# Nanobody mutations against a Bacteroidota Fe-S-oxidoreductase

Target, an Fe-S-oxidoreductase from Bacteroidota: MDLYADWQKNAKSKYKENQTFLKRLKKVKKGKQIDQIVNNADEDAFDKFDCLTCANCCKTISPVVTATDVKRIAKHFRMKETEVISEYMRVDSDGDYVMNRQPCPFLGADNYCSIYEARPKACREYPLTQNQGFNQRPALHARNTLTCPVVFHVVKELKDKL

Starting nanobody binder, numbered sequentially: EVQLQASGGGLVQAGGSLRLSCAASRSSSSIRYWGWYRQAPGKQRELVASIFRNGFTRYPDSVKGRFAISRDNAENTVYLQMNSLKPEDTAVYYCNTEYRHSKEFWGQGTQVTVSS

Folding the sequences together gives this model.
């Protein structure tokens, strides 16, 4: 079963198990060892799975768009920043800019981001499996198992090797 | 780290062709994206071609139909074929790659000069 199919079938049913596992993992004082296992599993996942063709995060998540992101997007379109905001964004309940619709307004019919080179920092960093201290963010990674086949795979590999 | 070596620039007459290449110092199946950018004096750097891991390509309208990006995975090299060159294509051309998680590496530029 490929990564996408396994994730589609099992992510929701395994959520509580994965959440519990990740909470326990936070207490383990071998963060560097955990990060090495994560990095290897992450590389394996990206080798077997083309994350850029999945686009589930673009379809289901409203990422935060920073002021710096707006500047970069405006430069990309050769538009004013106020035009970028009014055309593509809204303010959420926390006062942050987010994309004004789901699926993301920049998700193309080809399932690729039309502003890939200018995409927000949140999109560049997602799903955050590369950051040091993986086990220090159990809630984040638990949620991301539900939206990203790569994160689900990484957690599965951690459970198998720990 | 990954080092990128861009080459193939030079002086060419308008209407001519030039082929740029950009070689990566390490192979990796994790390369998600290759990009070619250019920057003319006094202008902002702009994308002129990109190719994704699965072979999907994109071009801005200014070069579409004249430029073609391709890659050779065995040589860890990306190419930019530039045809029907115009004086406004004169710029320093840069290549970059993105690895998984948007880890980005840039090459030194190569000068392209198109005389009228």
């Amino acid at each position: 079963m490929d990564l996408y199919a396994d994730w589609q079938k099992n992510a929701k049913s395994k959520y509580k198990e994965n959440q519990t596992f990740l909470k326990r993992l936070k207490k383990v004082k071998k963060g560097k060892q955990i990060d090495q296992i994560v990095n290897n599993a992450d590389e394996d996942a990206f080798d077997k799975f083309d994350c850029l063709t999945c686009a589930n995060c673009c379809k289901t998540i409203s990422p935060v768009v920073t002021a710096t992101d707006v500047k970069r997007i405006a430069k990309h379109f050769r538009m004013k920043e106020t035009e970028v905001i009014s055309e593509y964004m809204r303010v959420d309940s926390d006062g942050d800019y987010v994309m004004n619709r789901q699926p993301c307004p920049f998700l193309g019919a080809d399932n690729y981001c039309s502003i890939y080179e200018a995409r927000p920092k949140a999109c560049r960093e997602y799903p955050l499996t590369q950051n040091q201290g993986f086990n220090q963010r159990p809630a984040l990674h638990a949620r991301n198992t539900l939206t990203c086949p790569v994160v689900f795979h990484v957690v599965k590999e951690l459970k198998d090797k720990l | 780290e990954v080092q990128l070596q861009a080459s193939g620039g030079g002086l060419v007459q308008a209407g001519g062709s030039l082929r740029l290449s950009c070689a990566a110092s390490r192979s990796s199946s994790s390369i998600r994206y290759w990009g070619w950018y250019r920057q003319a004096p006094g202008k902002q750097r702009e994308l002129v071609a990109s190719i994704f891991r699965n072979g999907f390509t994109r071009y801005p309208d200014s070069v579409k139909g004249r430029f073609a990006i391709s890659r050779d995975n065995a040589e860890n090299t990306v190419y930019l074929q530039m045809n029907s060159l115009k004086p406004e294509d004169t710029a320093v051309y840069y290549c970059n790659t993105e690895y998984r998680h948007s880890k980005e590496f840039w090459g030194q530029g190569t000068q392209v000069t198109v005389s009228s």

Every structure and every effect on binding described here comes from computation, not experiment.

## CDR1 and CDR2 contacts

Q: Binder Ser29 and Asn54 hydrogen-bond to target Asp47 and Tyr112 respectively, while Phe56 rests against target Asp110 and Tyr112. What happens to predicted affinity with S29Q/N54H/F56S?

A: It holds about steady, so the starting design remains the reference, the best so far and the basis of the next trial. Binder Gln29 and Ser56 only graze the target, while His54 meets target Tyr112. New contacts, including a salt bridge from binder Arg26 to target Glu43, may compensate.

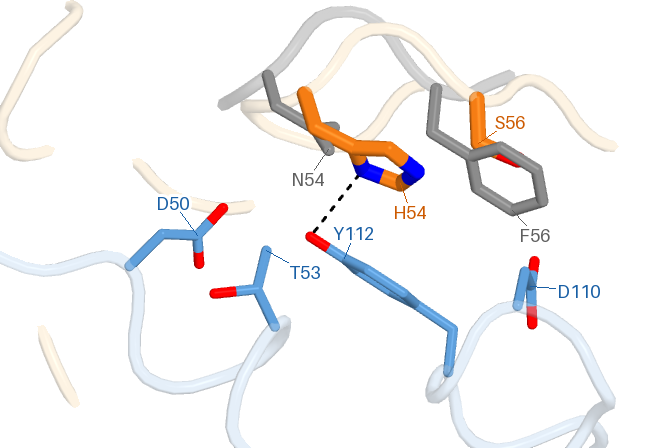
N54H/F56S, with old side chains gray, new ones orange, and target residues including Asp110 and Tyr112 blue. Only one of the repeated predictions is pictured each time, with dashes for its possible hydrogen bonds; the text goes by what most predictions agree on, which may be fewer bonds.

Q: Binder Ser29 bonds to target Asp47, and Arg58 to target Asp110 and the Cys113 backbone. Is S29T/R58A a predicted upgrade or downgrade?

A: A downgrade. No reliable binding arrangement emerges. Losing the salt bridge to target Asp110 is a plausible cause, but neither mutation is tested alone.

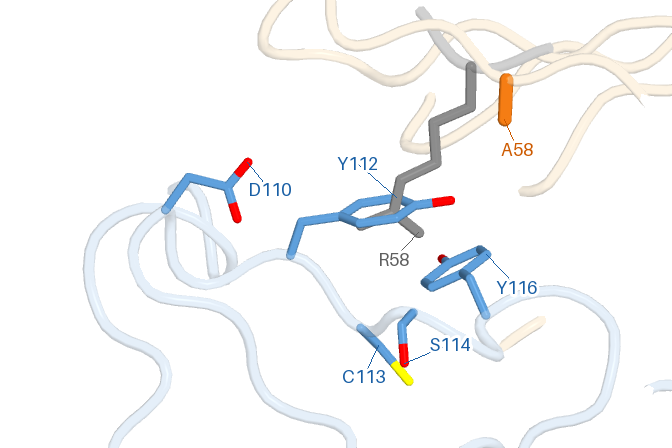
R58A beside target Asp110 and Cys113.

## CDR3 at the acidic helix

Q: Binder Phe56 touches target Asp110 and Tyr112. Binder Arg100 forms salt bridges with target Asp42 and Glu43, and contacts Asn39 and Phe46. What is the predicted binding consequence of F56L/R100Y?

A: Negligible. Binder Leu56 retains contact with target Tyr112, while Tyr100 lies against target Phe46 and Cys51, hydrogen-bonding to the latter's backbone. These contacts may offset the lost salt bridges.

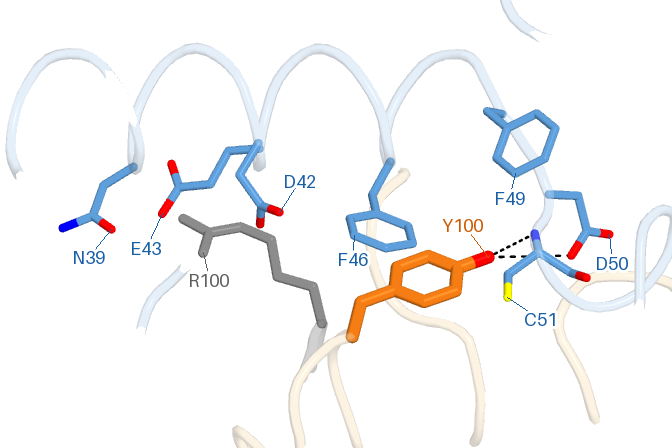
R100Y among target Asp42, Glu43, Phe46 and Cys51.

Q: Does R100L, replacing the arginine paired with target Asp42 and Glu43, strengthen predicted binding?

A: No, it weakens it. Leucine only brushes target Asp42 and Gln130, apparently offering little in return for the lost charge pairing.

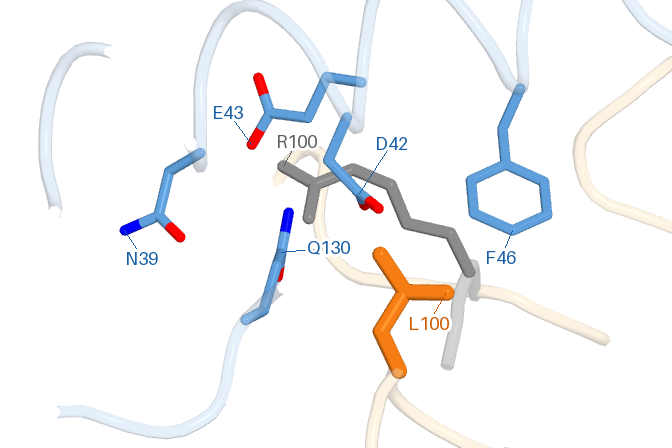
R100L near target Asp42, Glu43 and Gln130.

Q: R100I swaps that same salt-bridging arginine for isoleucine. Keep, cut, or indifferent?

A: Cut; predicted binding worsens. Isoleucine contacts target Phe46, and binder Arg53 gains a salt bridge to target Asp47, but these seem insufficient to replace the polar bonds.

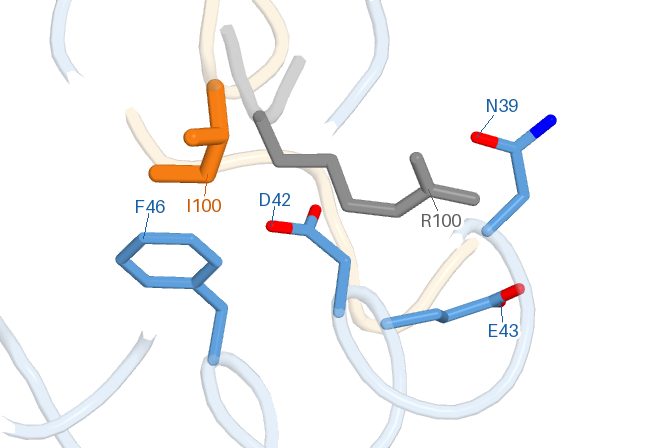
R100I near target Asp42, Glu43 and Phe46.

## CDR2 and neighboring loops

Q: Binder Ser29 and Ser50 hydrogen-bond to target Asp47 and Glu117 respectively. What happens to predicted affinity with S29Y/S50H?

A: It falls sharply. The binder cannot be placed with confidence. Either ring might crowd a site that accommodates a small serine.

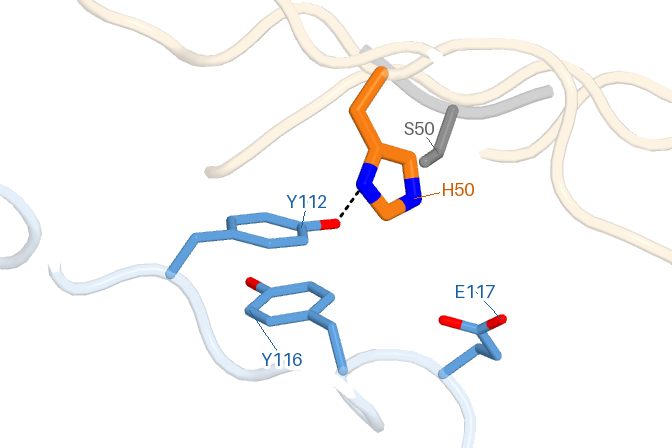
S50H beside target Tyr112, Tyr116 and Glu117.

Q: Binder Arg53 hydrogen-bonds to the target backbone at Phe46 and Asp47. For modelled binding, is R53K an upgrade or a downgrade?

A: Neither; a sideways move. Lysine preserves the positive charge and the bond to target Phe46, which may suffice.

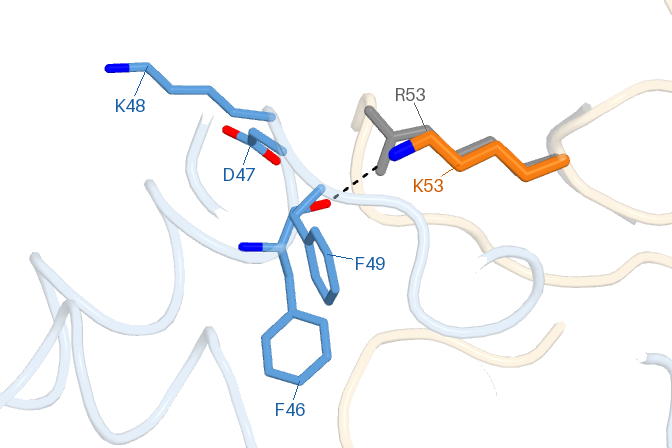
R53K beside target Phe46 and Asp47.

Q: Binder Ser50 bonds to target Glu117, and Phe52 nestles among target Leu52, Tyr112 and Tyr116. How would you sum up the predicted binding consequence of S50T/F52N?

A: Steep decline. The complex is too uncertain to show contacts. Putting a polar amide in a hydrophobic patch is probably costly, although threonine may also contribute.

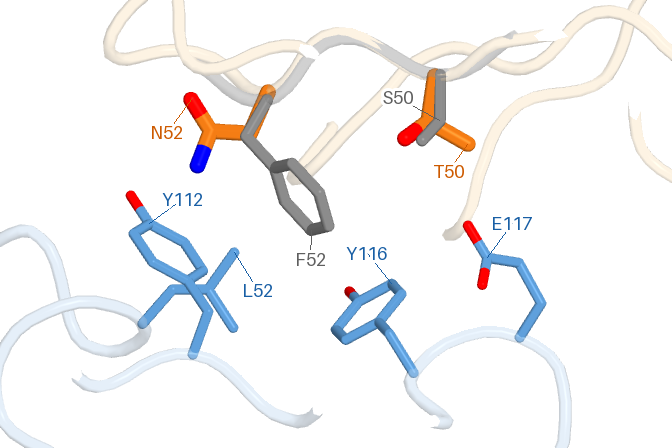
S50T/F52N laid onto the reference pose, with target Leu52, Tyr112, Tyr116 and Glu117.

Q: Binder Phe52 and Phe56 both touch target Tyr112, while Arg100 pairs with target Asp42 and Glu43. Does F52G/F56H/R100G strengthen predicted binding?

A: No, it gets weaker, and no dependable pose emerges. The glycines remove both nonpolar surface and charge, a likely cost, but blame cannot be assigned to one mutation.

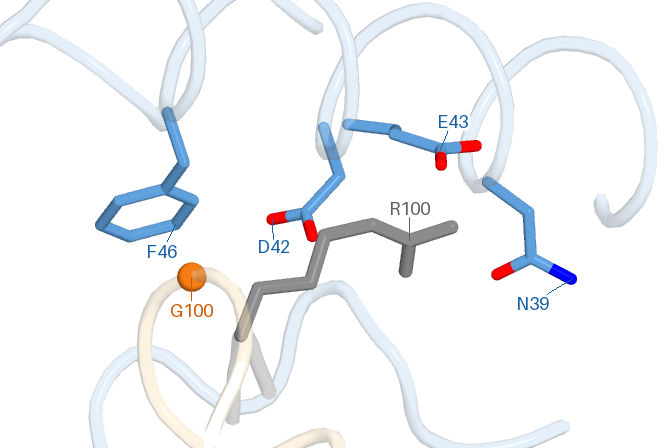
R100G near target Asn39, Asp42, Glu43 and Phe46.

Q: Binder Ser30 grazes target Glu43, Phe52 sits against the target's hydrophobic patch, and Arg58 pairs with target Asp110. What is your call on S30D/F52L/R58Q: keep, cut, or indifferent?

A: Cut; predicted binding worsens greatly. The binder's placement is unresolved. An added acid near target Glu43, a missing ring and a lost salt bridge could each contribute.

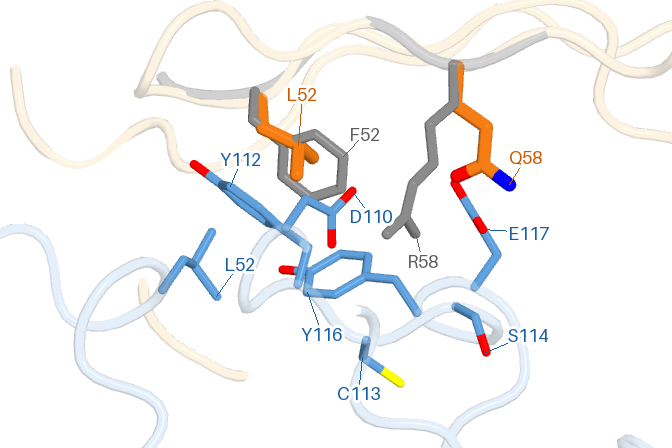
F52L/R58Q laid onto the reference pose, with target Leu52, Asp110, Tyr112 and Tyr116.

Q: Binder Arg53 bonds to the target backbone at Phe46 and Asp47, and Phe56 touches target Asp110 and Tyr112. What happens to predicted affinity with R53K/F56L?

A: It rises, and this variant becomes the reference. Binder Lys53 only skims target Phe46 and Asp47, while Leu56 rests on target Tyr112. The contacts do not explain the gain, and neither mutation brought one in its earlier trial.

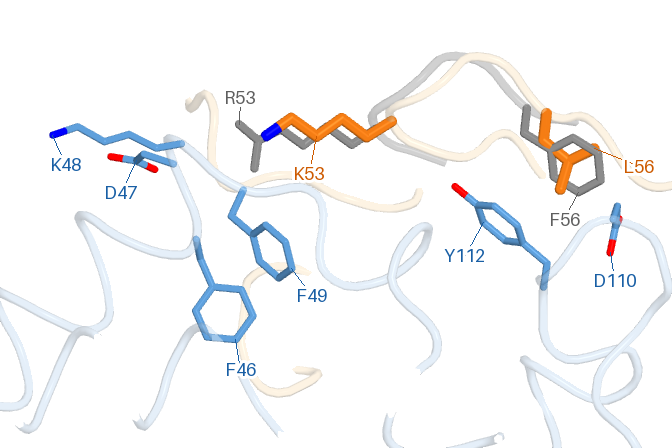
R53K/F56L with target Phe46, Asp47, Asp110 and Tyr112.

Q: Binder Trp34 has no stable target contact, Lys53 skims target Phe46 and Asp47, and Asn54 bonds to target Tyr112. Is W34R/K53R/N54S a predicted upgrade or downgrade?

A: An upgrade, and the new reference. Restored binder Arg53 bonds to the target backbone at Phe46 and Asp47 and leans on target Asp50. Binder Ser54 keeps the hydrogen bond to target Tyr112, while Arg34 makes no lasting contact. The backbone bonds may help, but no mutation's share is isolated.

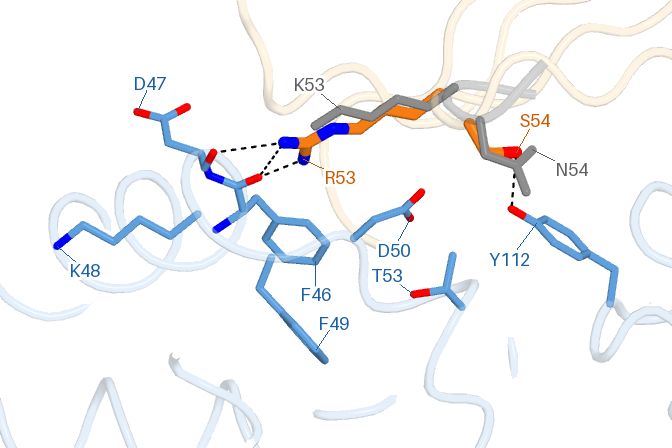
K53R/N54S with target Phe46, Asp47, Asp50 and Tyr112.

## CDR3 beside target Arg124

Q: In the reference, binder Ser102 lies against target Arg124. What is the predicted binding consequence of S102G?

A: Improvement. The mutation joins the reference. Glycine forms a backbone-to-backbone hydrogen bond with target Arg124, and binder His101 gains a bond to the backbone of target Glu125. Glycine's small size and flexibility probably let the loop settle closer.

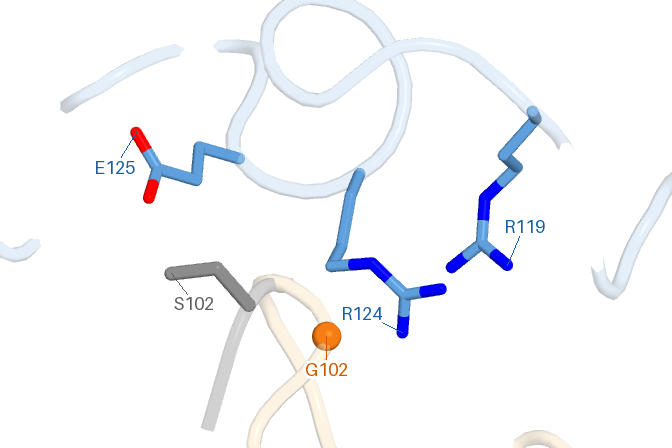
S102G beside target Arg119, Arg124 and Glu125.

## Around target Asp47 and Glu117

Q: Binder Arg53 bonds to the target backbone at Phe46 and Asp47 and touches target Asp50. Does R53L strengthen predicted binding?

A: No, it weakens it. Leucine still touches target Asp50 but loses the backbone bonds, and binder Ser29 loses its bond to target Asp47. Since lysine is tolerated, this acidic stretch appears to prefer a positive side chain.

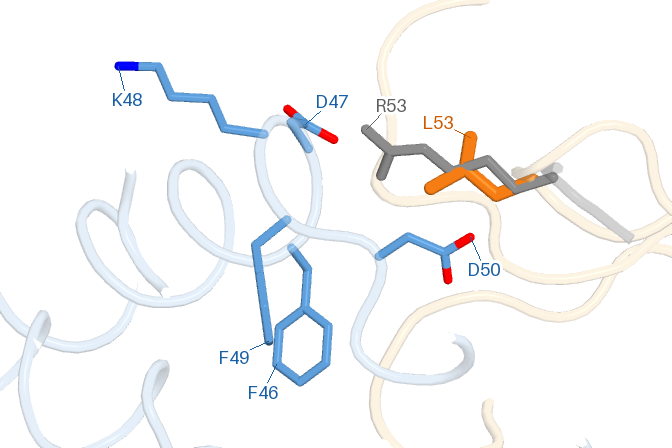
R53L beside target Phe46, Asp47 and Asp50.

Q: Binder Ser29 bonds to target Asp47, Tyr33 to target Glu117, and Arg53 to the target backbone at Phe46 and Asp47. For S29D/Y33W/R53K: keep, cut, or indifferent?

A: Indifferent; predicted binding is flat, and the reference stands. Binder Asp29 makes only glancing contact, and Trp33 covers target Tyr116 and Glu117 without the hydrogen bond. That aromatic contact and the backbone bonds retained by binder Lys53 may be enough.

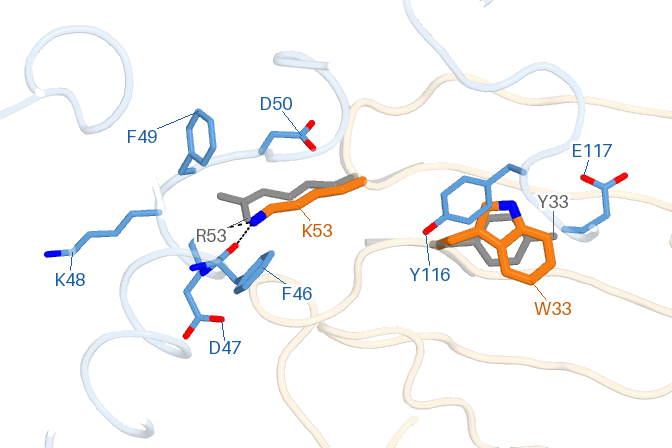
Y33W/R53K with target Phe46, Asp47, Tyr116 and Glu117.

Q: Binder Tyr33 lies across target Tyr116 and Glu117, hydrogen-bonding to the latter. What happens to predicted affinity with Y33P?

A: It falls steeply. Proline makes no stable target contact, and binder Glu98 loses its salt bridge to target Arg124. Binder Arg34 and Tyr37 now reach target Glu117, suggesting that losing the aromatic ring or constraining the backbone shifts the interface.

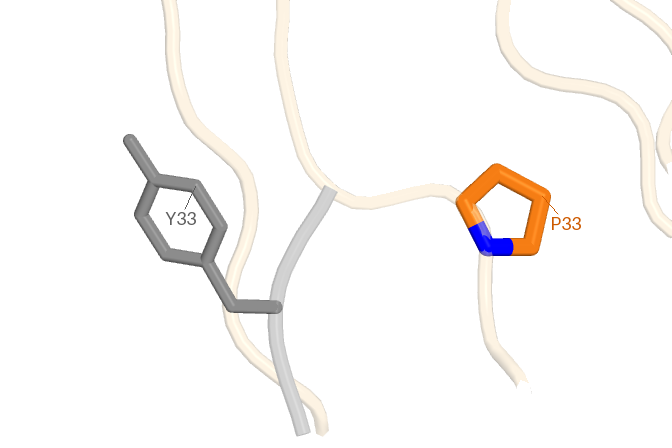
Y33P, with the earlier binder laid onto the new pose and no target residue close enough to draw.

## The whole interface

The best design carries W34R/N54S/F56L/S102G and is predicted to bind far better than the start, with a confidently modelled interface.

Its sequence: EVQLQASGGGLVQAGGSLRLSCAASRSSSSIRYRGWYRQAPGKQRELVASIFRSGLTRYPDSVKGRFAISRDNAENTVYLQMNSLKPEDTAVYYCNTEYRHGKEFWGQGTQVTVSS

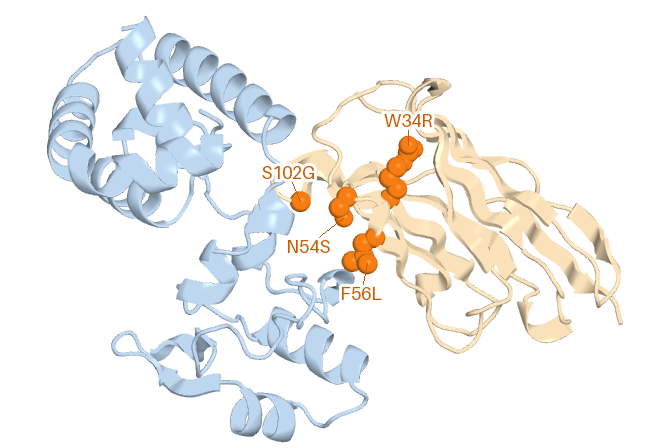
The final complex, with the target pale blue, the binder pale orange, and side chains differing from the start as orange spheres.

The predictions favor aromatic binder residues at 33 and 52 against the target's Leu52, Tyr112 and Tyr116 patch. Complementary charges surround it: binder Arg58 meets target Asp110, binder Arg100 meets target Asp42, and arginine or lysine at binder 53 lies near target Asp47. Binder Glu98 pairs with target Arg119 and Arg124, and binder His101 bonds to target Asp42, Thr129 and Gln130, although neither position is varied.

In the binder, glycine is favored at 102, while serine at 54, leucine at 56 and tyrosine at 100 are accommodated in combinations. The predictions argue against proline at 33, leucine at 53, and leucine or isoleucine at 100. Enlarging Ser50 or replacing Phe52 or Arg58 also looks risky, though that evidence comes only from combined mutations.